Side-chain swaps in a nanobody against a SUKH-3 immunity protein

The target is the SUKH-3 immunity protein of a toxin-antitoxin system from Actinomycetes.

Target sequence: MTTQDPRADVEGLLALPFPQEQEREGDRTSGPGYHVRVLRASRDFWDDPDAEVVEAAEAEIGAAFRGLAEALTARWGEPEQVDLTPYLHDEPFEPPLAEPSDQREPRGQDPVPEPIDLLCMLSSTMLLWRRPDEGRWVCLAVGQHDREFPIELLAAVGEAPIPRGPAS

Starting nanobody, numbered sequentially along the chain: EVQLVESGGGLVQPGGSLTLSCAASGSTSSIRLLAWYRQAPGKKRELVAGINVLERARYMDSVKGRFTISRDNAKNSVYLQMNSLRAEDTAVYYCAAGVHVRSGVYLYWGQGTLVTVSS

Structure prediction before any mutation:
């Protein structure tokens, strides 16, 4: 499921027009003002393998991430490192293990723009390059939907101003 | 704070079809994964199918090509279409929601719905 040239994939994603409605095409999900693409994925973990197998998959995706990050840094300069945790929903809340949690009321809060709202659920951090000539930004992250699912190298492109995390 | 309610289980003949439904309510904006698990008597609960926030679906090997998971974000619902059912598919099926919130990652469960595949 990986491409042969992930740098070209990222540059292609940056150039791609945003659709008016969310759409999915292969490893890419796009919508108004954003694209998200899975550039590489590990095996899945449905068979609950030994920790060493999981660690090897983490190392594989981590190496791909670092190699691509270095290539993009050489081309676009140093990225910002963005902590995605502050964008997560739910205040400090003590949910019960393996049971539904109680009585957290939704707040009428300003929405987190895509693709940040998606990414914060998959990864704790991302590397960000701002591309002002294109009016866009590009990021890389390593993410995972749940323990049984593949570890993924993700690229995303956005247009909306990025809300600054604390201490930006 | 996510509640899940399953429906659609029942008795079906081998080769038959069923659709399971699961309605999610509560703080659904933090759901990163919706999934179906199943548990047959005397066996461990196993992940059958999952669908993530990017609407990418994954399946256990023995159900690939027979089962389809889908979601309807407007209704906060997830479905499992089960075709070509076999006796080995007999189990209690549970809807599950993987939630990522600031304090951690959690899995919420429904009460389960029984599927029996028997002549």

All structures and outcomes here are computed rather than measured, with binding predicted from a model's score for the interface.

The first candidate, Arg32Ala + His100Lys, is superior to the starting nanobody by the score and becomes the baseline. In CDR1, Arg32 makes a salt bridge to target Asp146 and hydrogen bonds to the target backbone at Met121 and His145, whereas alanine keeps only the packing on Met121. In CDR3, Lys100 lies against target Leu88 and Met121 as histidine does, but its hydrogen bond moves from the backbone of Met121 to that of Cys120. A flexible, charged amine may suit that backbone well, although neither swap is tested alone.

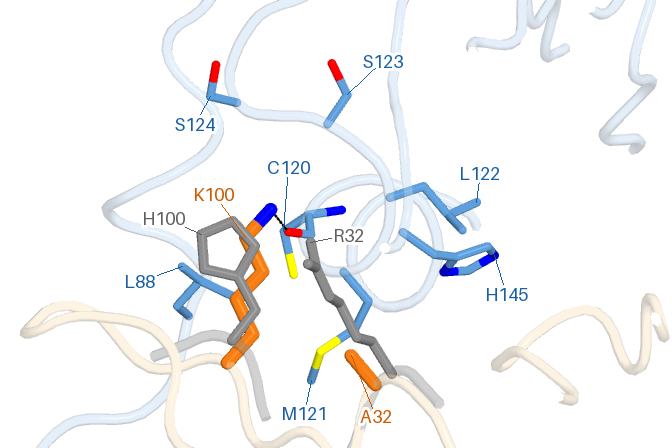
His100Lys and Arg32Ala near target Leu88, Cys120, Met121 and His145, with old side chains gray, new ones orange and target residues blue. Each close-up shows one of several predicted models, with close polar atoms joined by dashes; the description keeps to bonds found in a majority of the models.

Ser30Arg + Glu55Gly + Arg58Asp is superior by the score, and all three swaps carry forward. In CDR2, Arg58 rests on target Phe149 and Pro150. Aspartate keeps the Phe149 contact and hydrogen bonds to target Trp46, despite sitting near the like charge of target Asp44. Gly55 removes an acid that only grazes the target, while Arg30 gains a salt bridge to target Asp117. Meanwhile, binder Lys100 loses its hydrogen bond to target Cys120.

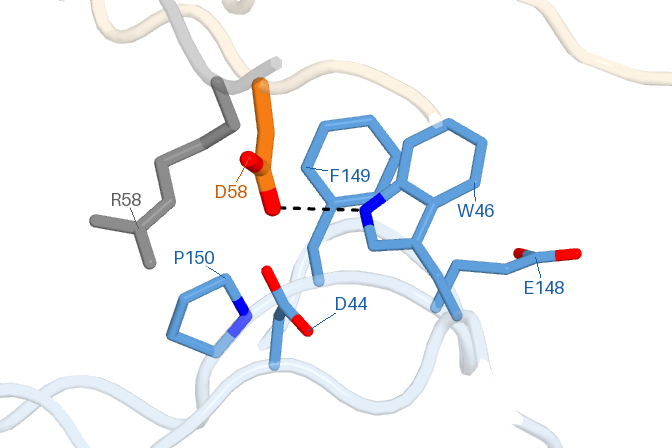
Arg58Asp among target Asp44, Trp46, Phe149 and Pro150.

Arg30Ser, which restores the starting residue, is superior by the score and gives the next baseline. The binder gives up the salt bridge to target Asp117 and packing on His89, but its Lys100 regains the bond to target Cys120. That bond may be worth more than the salt bridge. The result also suggests that the previous gain comes from position 55, position 58 or both.

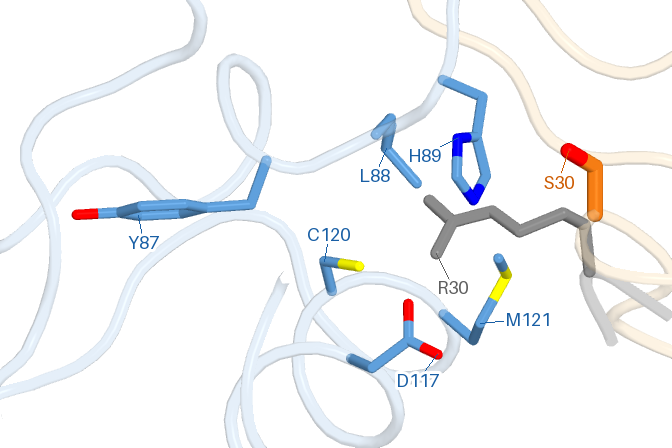
Arg30Ser beside target His89, Asp117, Cys120 and Met121.

By the score, Ser29Leu + Val53Trp is far inferior, so the baseline stands. Ser29 in CDR1 only brushes the target, while Val53 in CDR2 fits against the helical target residues Leu118, Met121 and Leu122. The candidate cannot be placed reliably on the target, so its contacts are unknown. Tryptophan is plausibly too large for this hydrophobic patch, but Leu29 may share the blame.

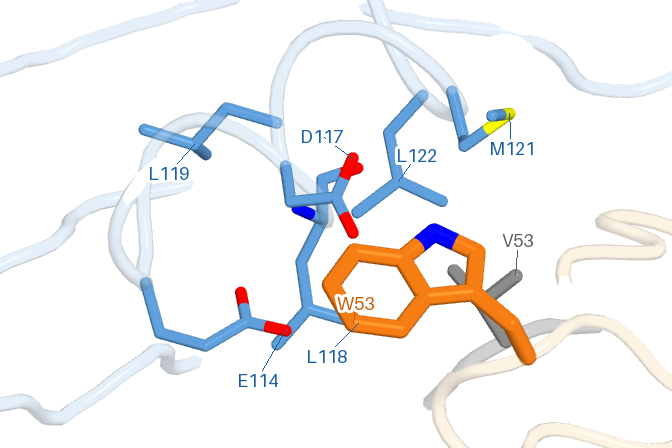
Val53Trp, laid onto the earlier design's pose, with target Leu118, Met121 and Leu122.

The next candidate, Gly55Tyr + Gly98Gln, is superior by the score and takes over as the baseline. Both glycines make little or no contact with the target. Tyr55 now lies against target Arg24, and Gln98 in CDR3 hydrogen bonds to target Asp146. Aromatic rings pair well with arginine, and an amide is a natural donor to a carboxylate, so either swap could supply the gain.

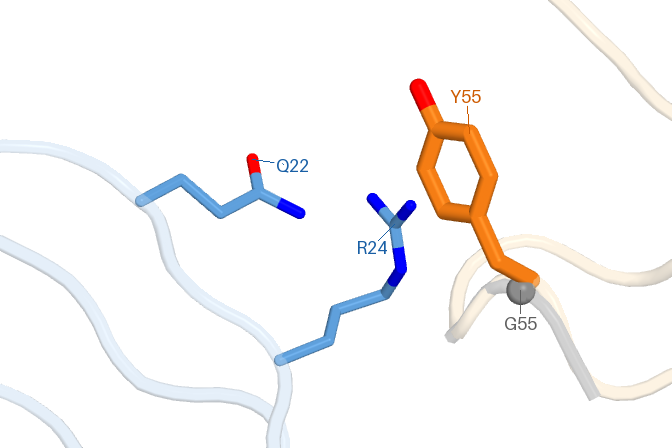
Gly55Tyr beside target Gln22 and Arg24.

Val101Thr + Tyr106Phe is about level with the baseline by the score and is not kept. Binder Val101 spans the target loop from His89 to Pro92, whereas threonine covers only Asp90 and Glu91. Also in CDR3, Phe106 loses the tyrosine's contact with target Pro92. This packing appears to matter little.

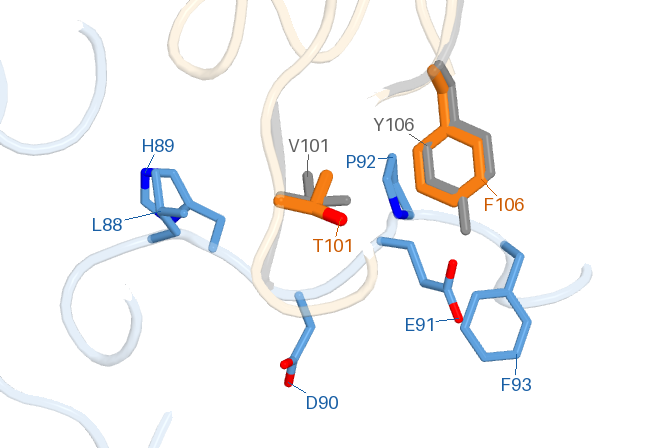
Val101Thr and Tyr106Phe along the target loop from Leu88 to Phe93.

Val101Lys leaves the score essentially unchanged, and valine stays. Lysine merely skims target Leu88 and Asp90, forming no salt bridge with the acidic loop. Its binder neighbour Arg102 trades a backbone hydrogen bond to target His89 for one to Asp90, which may help offset the lost packing.

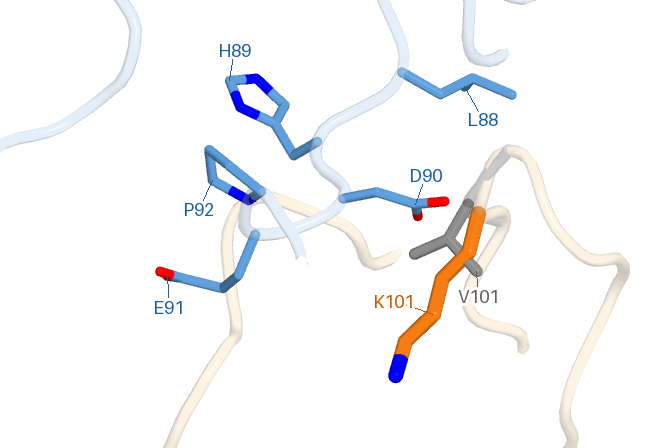
Val101Lys with target Leu88, His89, Asp90 and Glu91.

With Val101Thr + Ser103Gly, the score is again comparable and the baseline holds. Threonine keeps to target Asp90 and Glu91, and Gly103 gives up the serine's contact with Glu91. Neither original side chain seems essential to this stretch of CDR3.

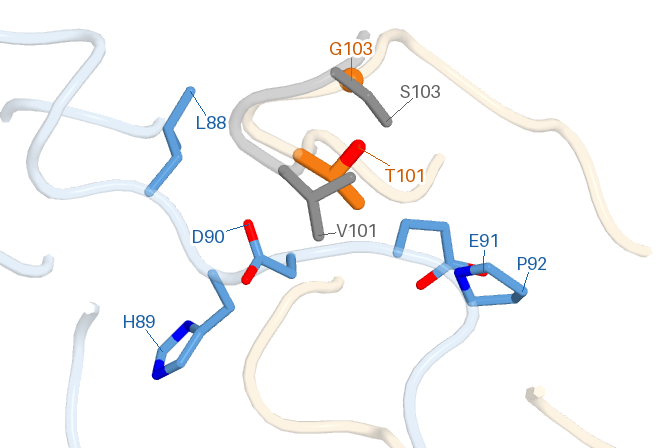
Val101Thr and Ser103Gly near target Asp90, Glu91 and Pro92.

Leu33Thr + Tyr106Val is inferior by the score and is dropped. In CDR1, Leu33 leans on target Phe149, while threonine instead hydrogen bonds to target His145. Binder Asp58 also loses touch with Phe149, and Val106 does not reach target Pro92. Since Phe106 loses that same proline contact without evident cost, uncovering Phe149 is the likelier cause, though the swaps are not separated.

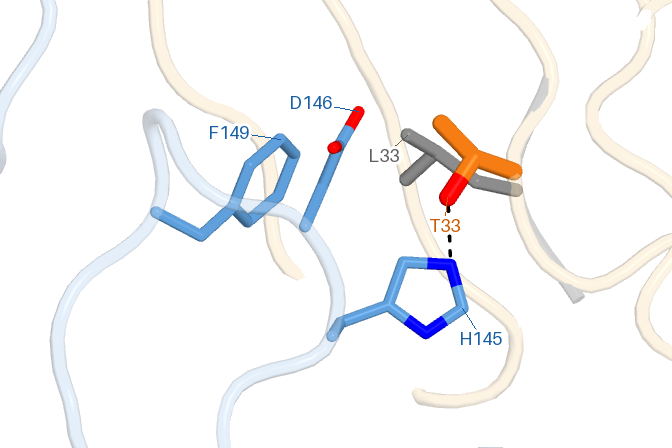
Leu33Thr with target His145, Asp146 and Phe149.

Ser30Arg + Val101Thr + Ser103Gly scores on a par with the baseline and is not adopted. The CDR3 swaps thin the contacts with the target loop as before. This time Arg30 hydrogen bonds to target His89, and binder Lys100 keeps its backbone bond. That may be why arginine costs nothing evident here, although it still brings no gain.

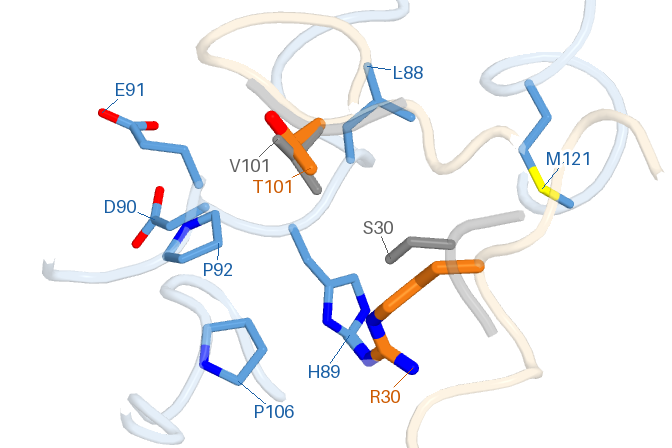
Val101Thr and Ser30Arg near target His89, Asp90, Glu91 and Met121.

For Tyr59Leu + Ser103Thr the score is much the same, so neither swap is retained. Binder position 59 hydrogen bonds to target Trp46 through its backbone, which leucine does just as tyrosine does. Thr103 replaces packing on target Glu91 with a hydrogen bond to its backbone, while binder Val101 loses some loop contacts. These changes either cancel or count for little.

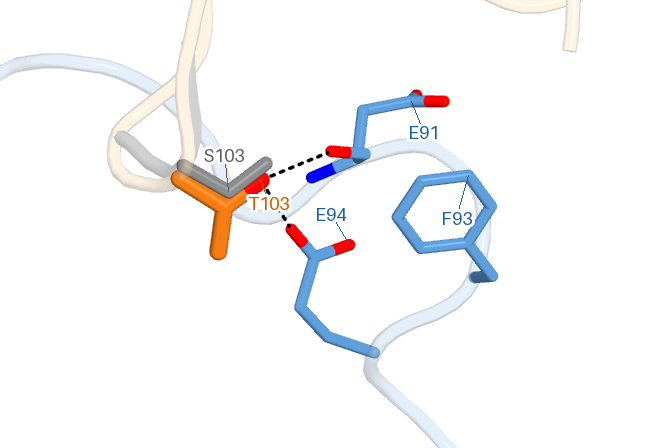
Ser103Thr beside target Glu91, Phe93 and Glu94.

Tyr55Asp is roughly equivalent by the score, and tyrosine remains. Aspartate stays against target Arg24 and adds a salt bridge to it. An acid and an aromatic ring seem to be similarly acceptable partners for this arginine.

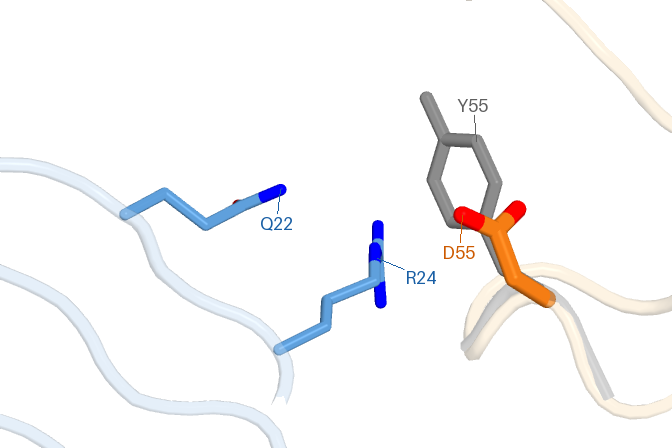
Tyr55Asp beside target Gln22 and Arg24.

Asn52Asp + Tyr55Asp + Val101Thr also comes out about even by the score, leaving the baseline in place. In CDR2, Asp52 preserves the asparagine's hydrogen bond and packing with target His145, as their similar shapes would suggest. Asp55 again pairs with target Arg24, and Thr101 rests only on target Glu91.

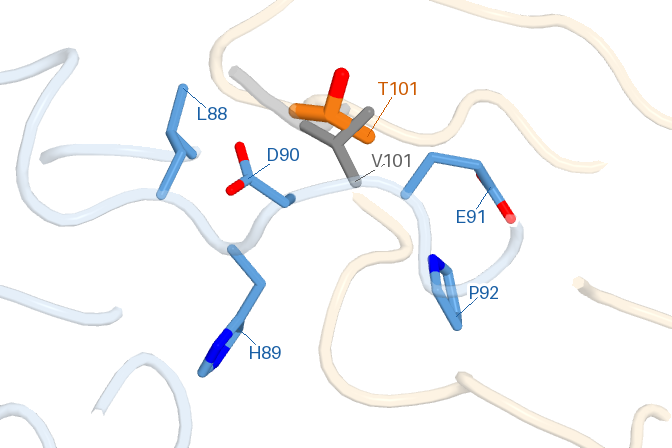
Val101Thr along the target loop from Leu88 to Pro92.

The single swap Arg102Trp is far inferior by the score and is discarded. Binder Arg102 lies against target Pro86 and Leu88, hydrogen bonds to their backbones and forms a salt bridge with Asp90. Tryptophan retains the backbone-to-backbone bond with target His89 and touches Asp90, but loses the rest. Binder Lys100 also loses its bond to target Cys120. A rigid, neutral ring apparently cannot replace the reach, charge and hydrogen bond donors of arginine.

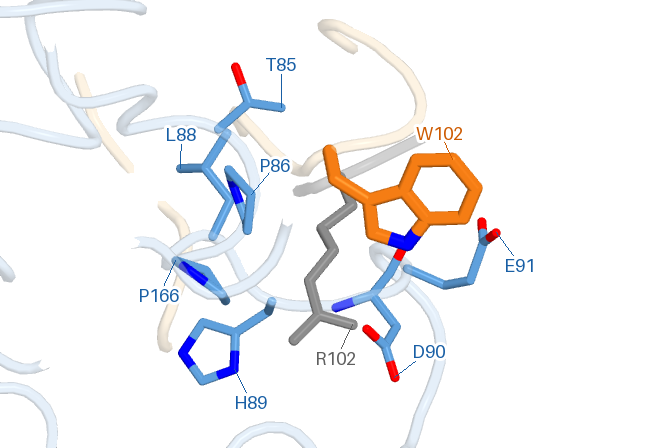
Arg102Trp among target Pro86, Leu88, His89 and Asp90.

Ser29Lys + Gly50Leu proves far inferior by the score and is set aside. Lys29, like serine, hardly meets the target. In CDR2, Gly50 only grazes target Phe149, whereas leucine presses on both Phe149 and Trp46. Binder Asp58 then loses its hydrogen bond to Trp46 and its packing on Phe149, and binder Arg56 loses packing on target Glu152. Crowding by leucine is a reasonable inference, but both candidates that enlarge position 29 fare badly, so that swap remains suspect.

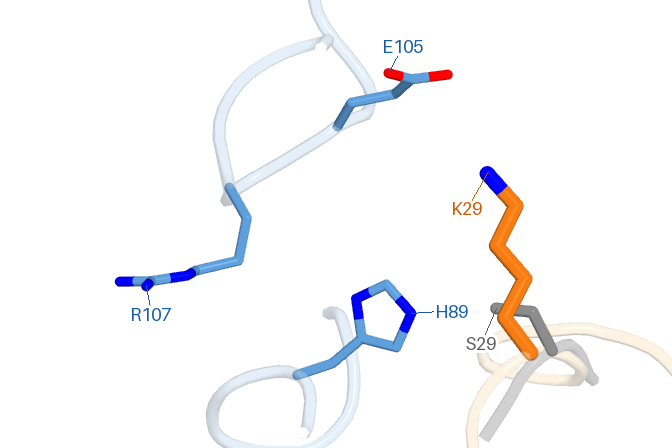
Ser29Lys near target His89, Glu105 and Arg107.

By the score, Tyr59Ile + Arg102Val is inferior, and the baseline is unchanged. Val102 keeps packing on target Leu88 and the backbone bond with His89, but lacks the arginine's other hydrogen bonds and its salt bridge. Ile59 loses the backbone bond to target Trp46. Both losses may contribute, and the first agrees with the result for Arg102Trp.

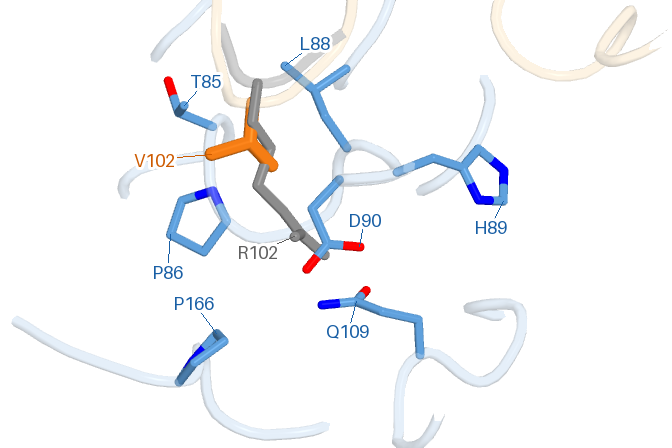
Arg102Val among target Pro86, Leu88, His89 and Asp90.

The best design overall carries Arg32Ala + Glu55Tyr + Arg58Asp + Gly98Gln + His100Lys relative to the start. It is far superior to the starting nanobody by the score, and its interface is predicted with confidence.

Final sequence: EVQLVESGGGLVQPGGSLTLSCAASGSTSSIALLAWYRQAPGKKRELVAGINVLYRADYMDSVKGRFTISRDNAKNSVYLQMNSLRAEDTAVYYCAAQVKVRSGVYLYWGQGTLVTVSS

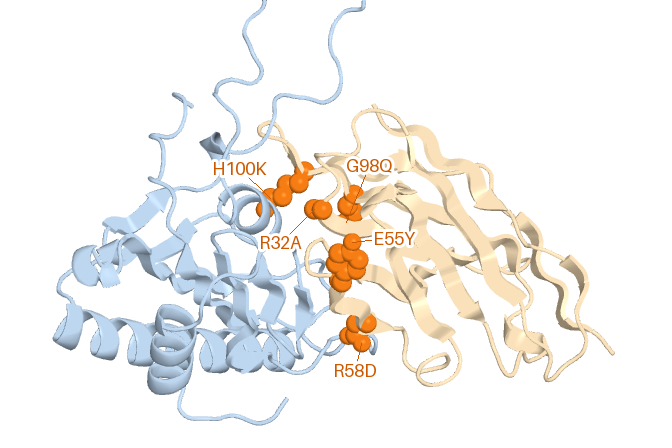
The whole final complex, with the target pale blue, the binder pale orange and side chains that differ from the start as orange spheres.

Against this target, the predictions most clearly favor arginine at binder position 102, where it engages the target backbone at Pro86 and Leu88 and the charge of Asp90. They also favor a binder with Lys100 reaching the backbone of target Cys120, a small Ala32 on target Met121, Gln98 bonding to target Asp146 and Asp58 bonding to target Trp46, although each of these arrives together with other swaps.

The favored binder also covers the target's hydrophobic residues with aliphatic side chains: Val53 and Leu54 on the patch around target Leu118 and Leu122, and Leu33 on target Phe149. Binder Arg56, never varied, pairs with target Asp27 and Glu152. Tyrosine or aspartate serves at binder position 55 and asparagine or aspartate at 52, while positions 101 and 103 tolerate the swaps tried.

The predictions argue against replacing binder Arg102 and give no reason to prefer arginine over serine at 30. With less certainty, because the swaps come in pairs, they disfavor a small polar residue at binder position 33 and added bulk at 29, 50 or 53.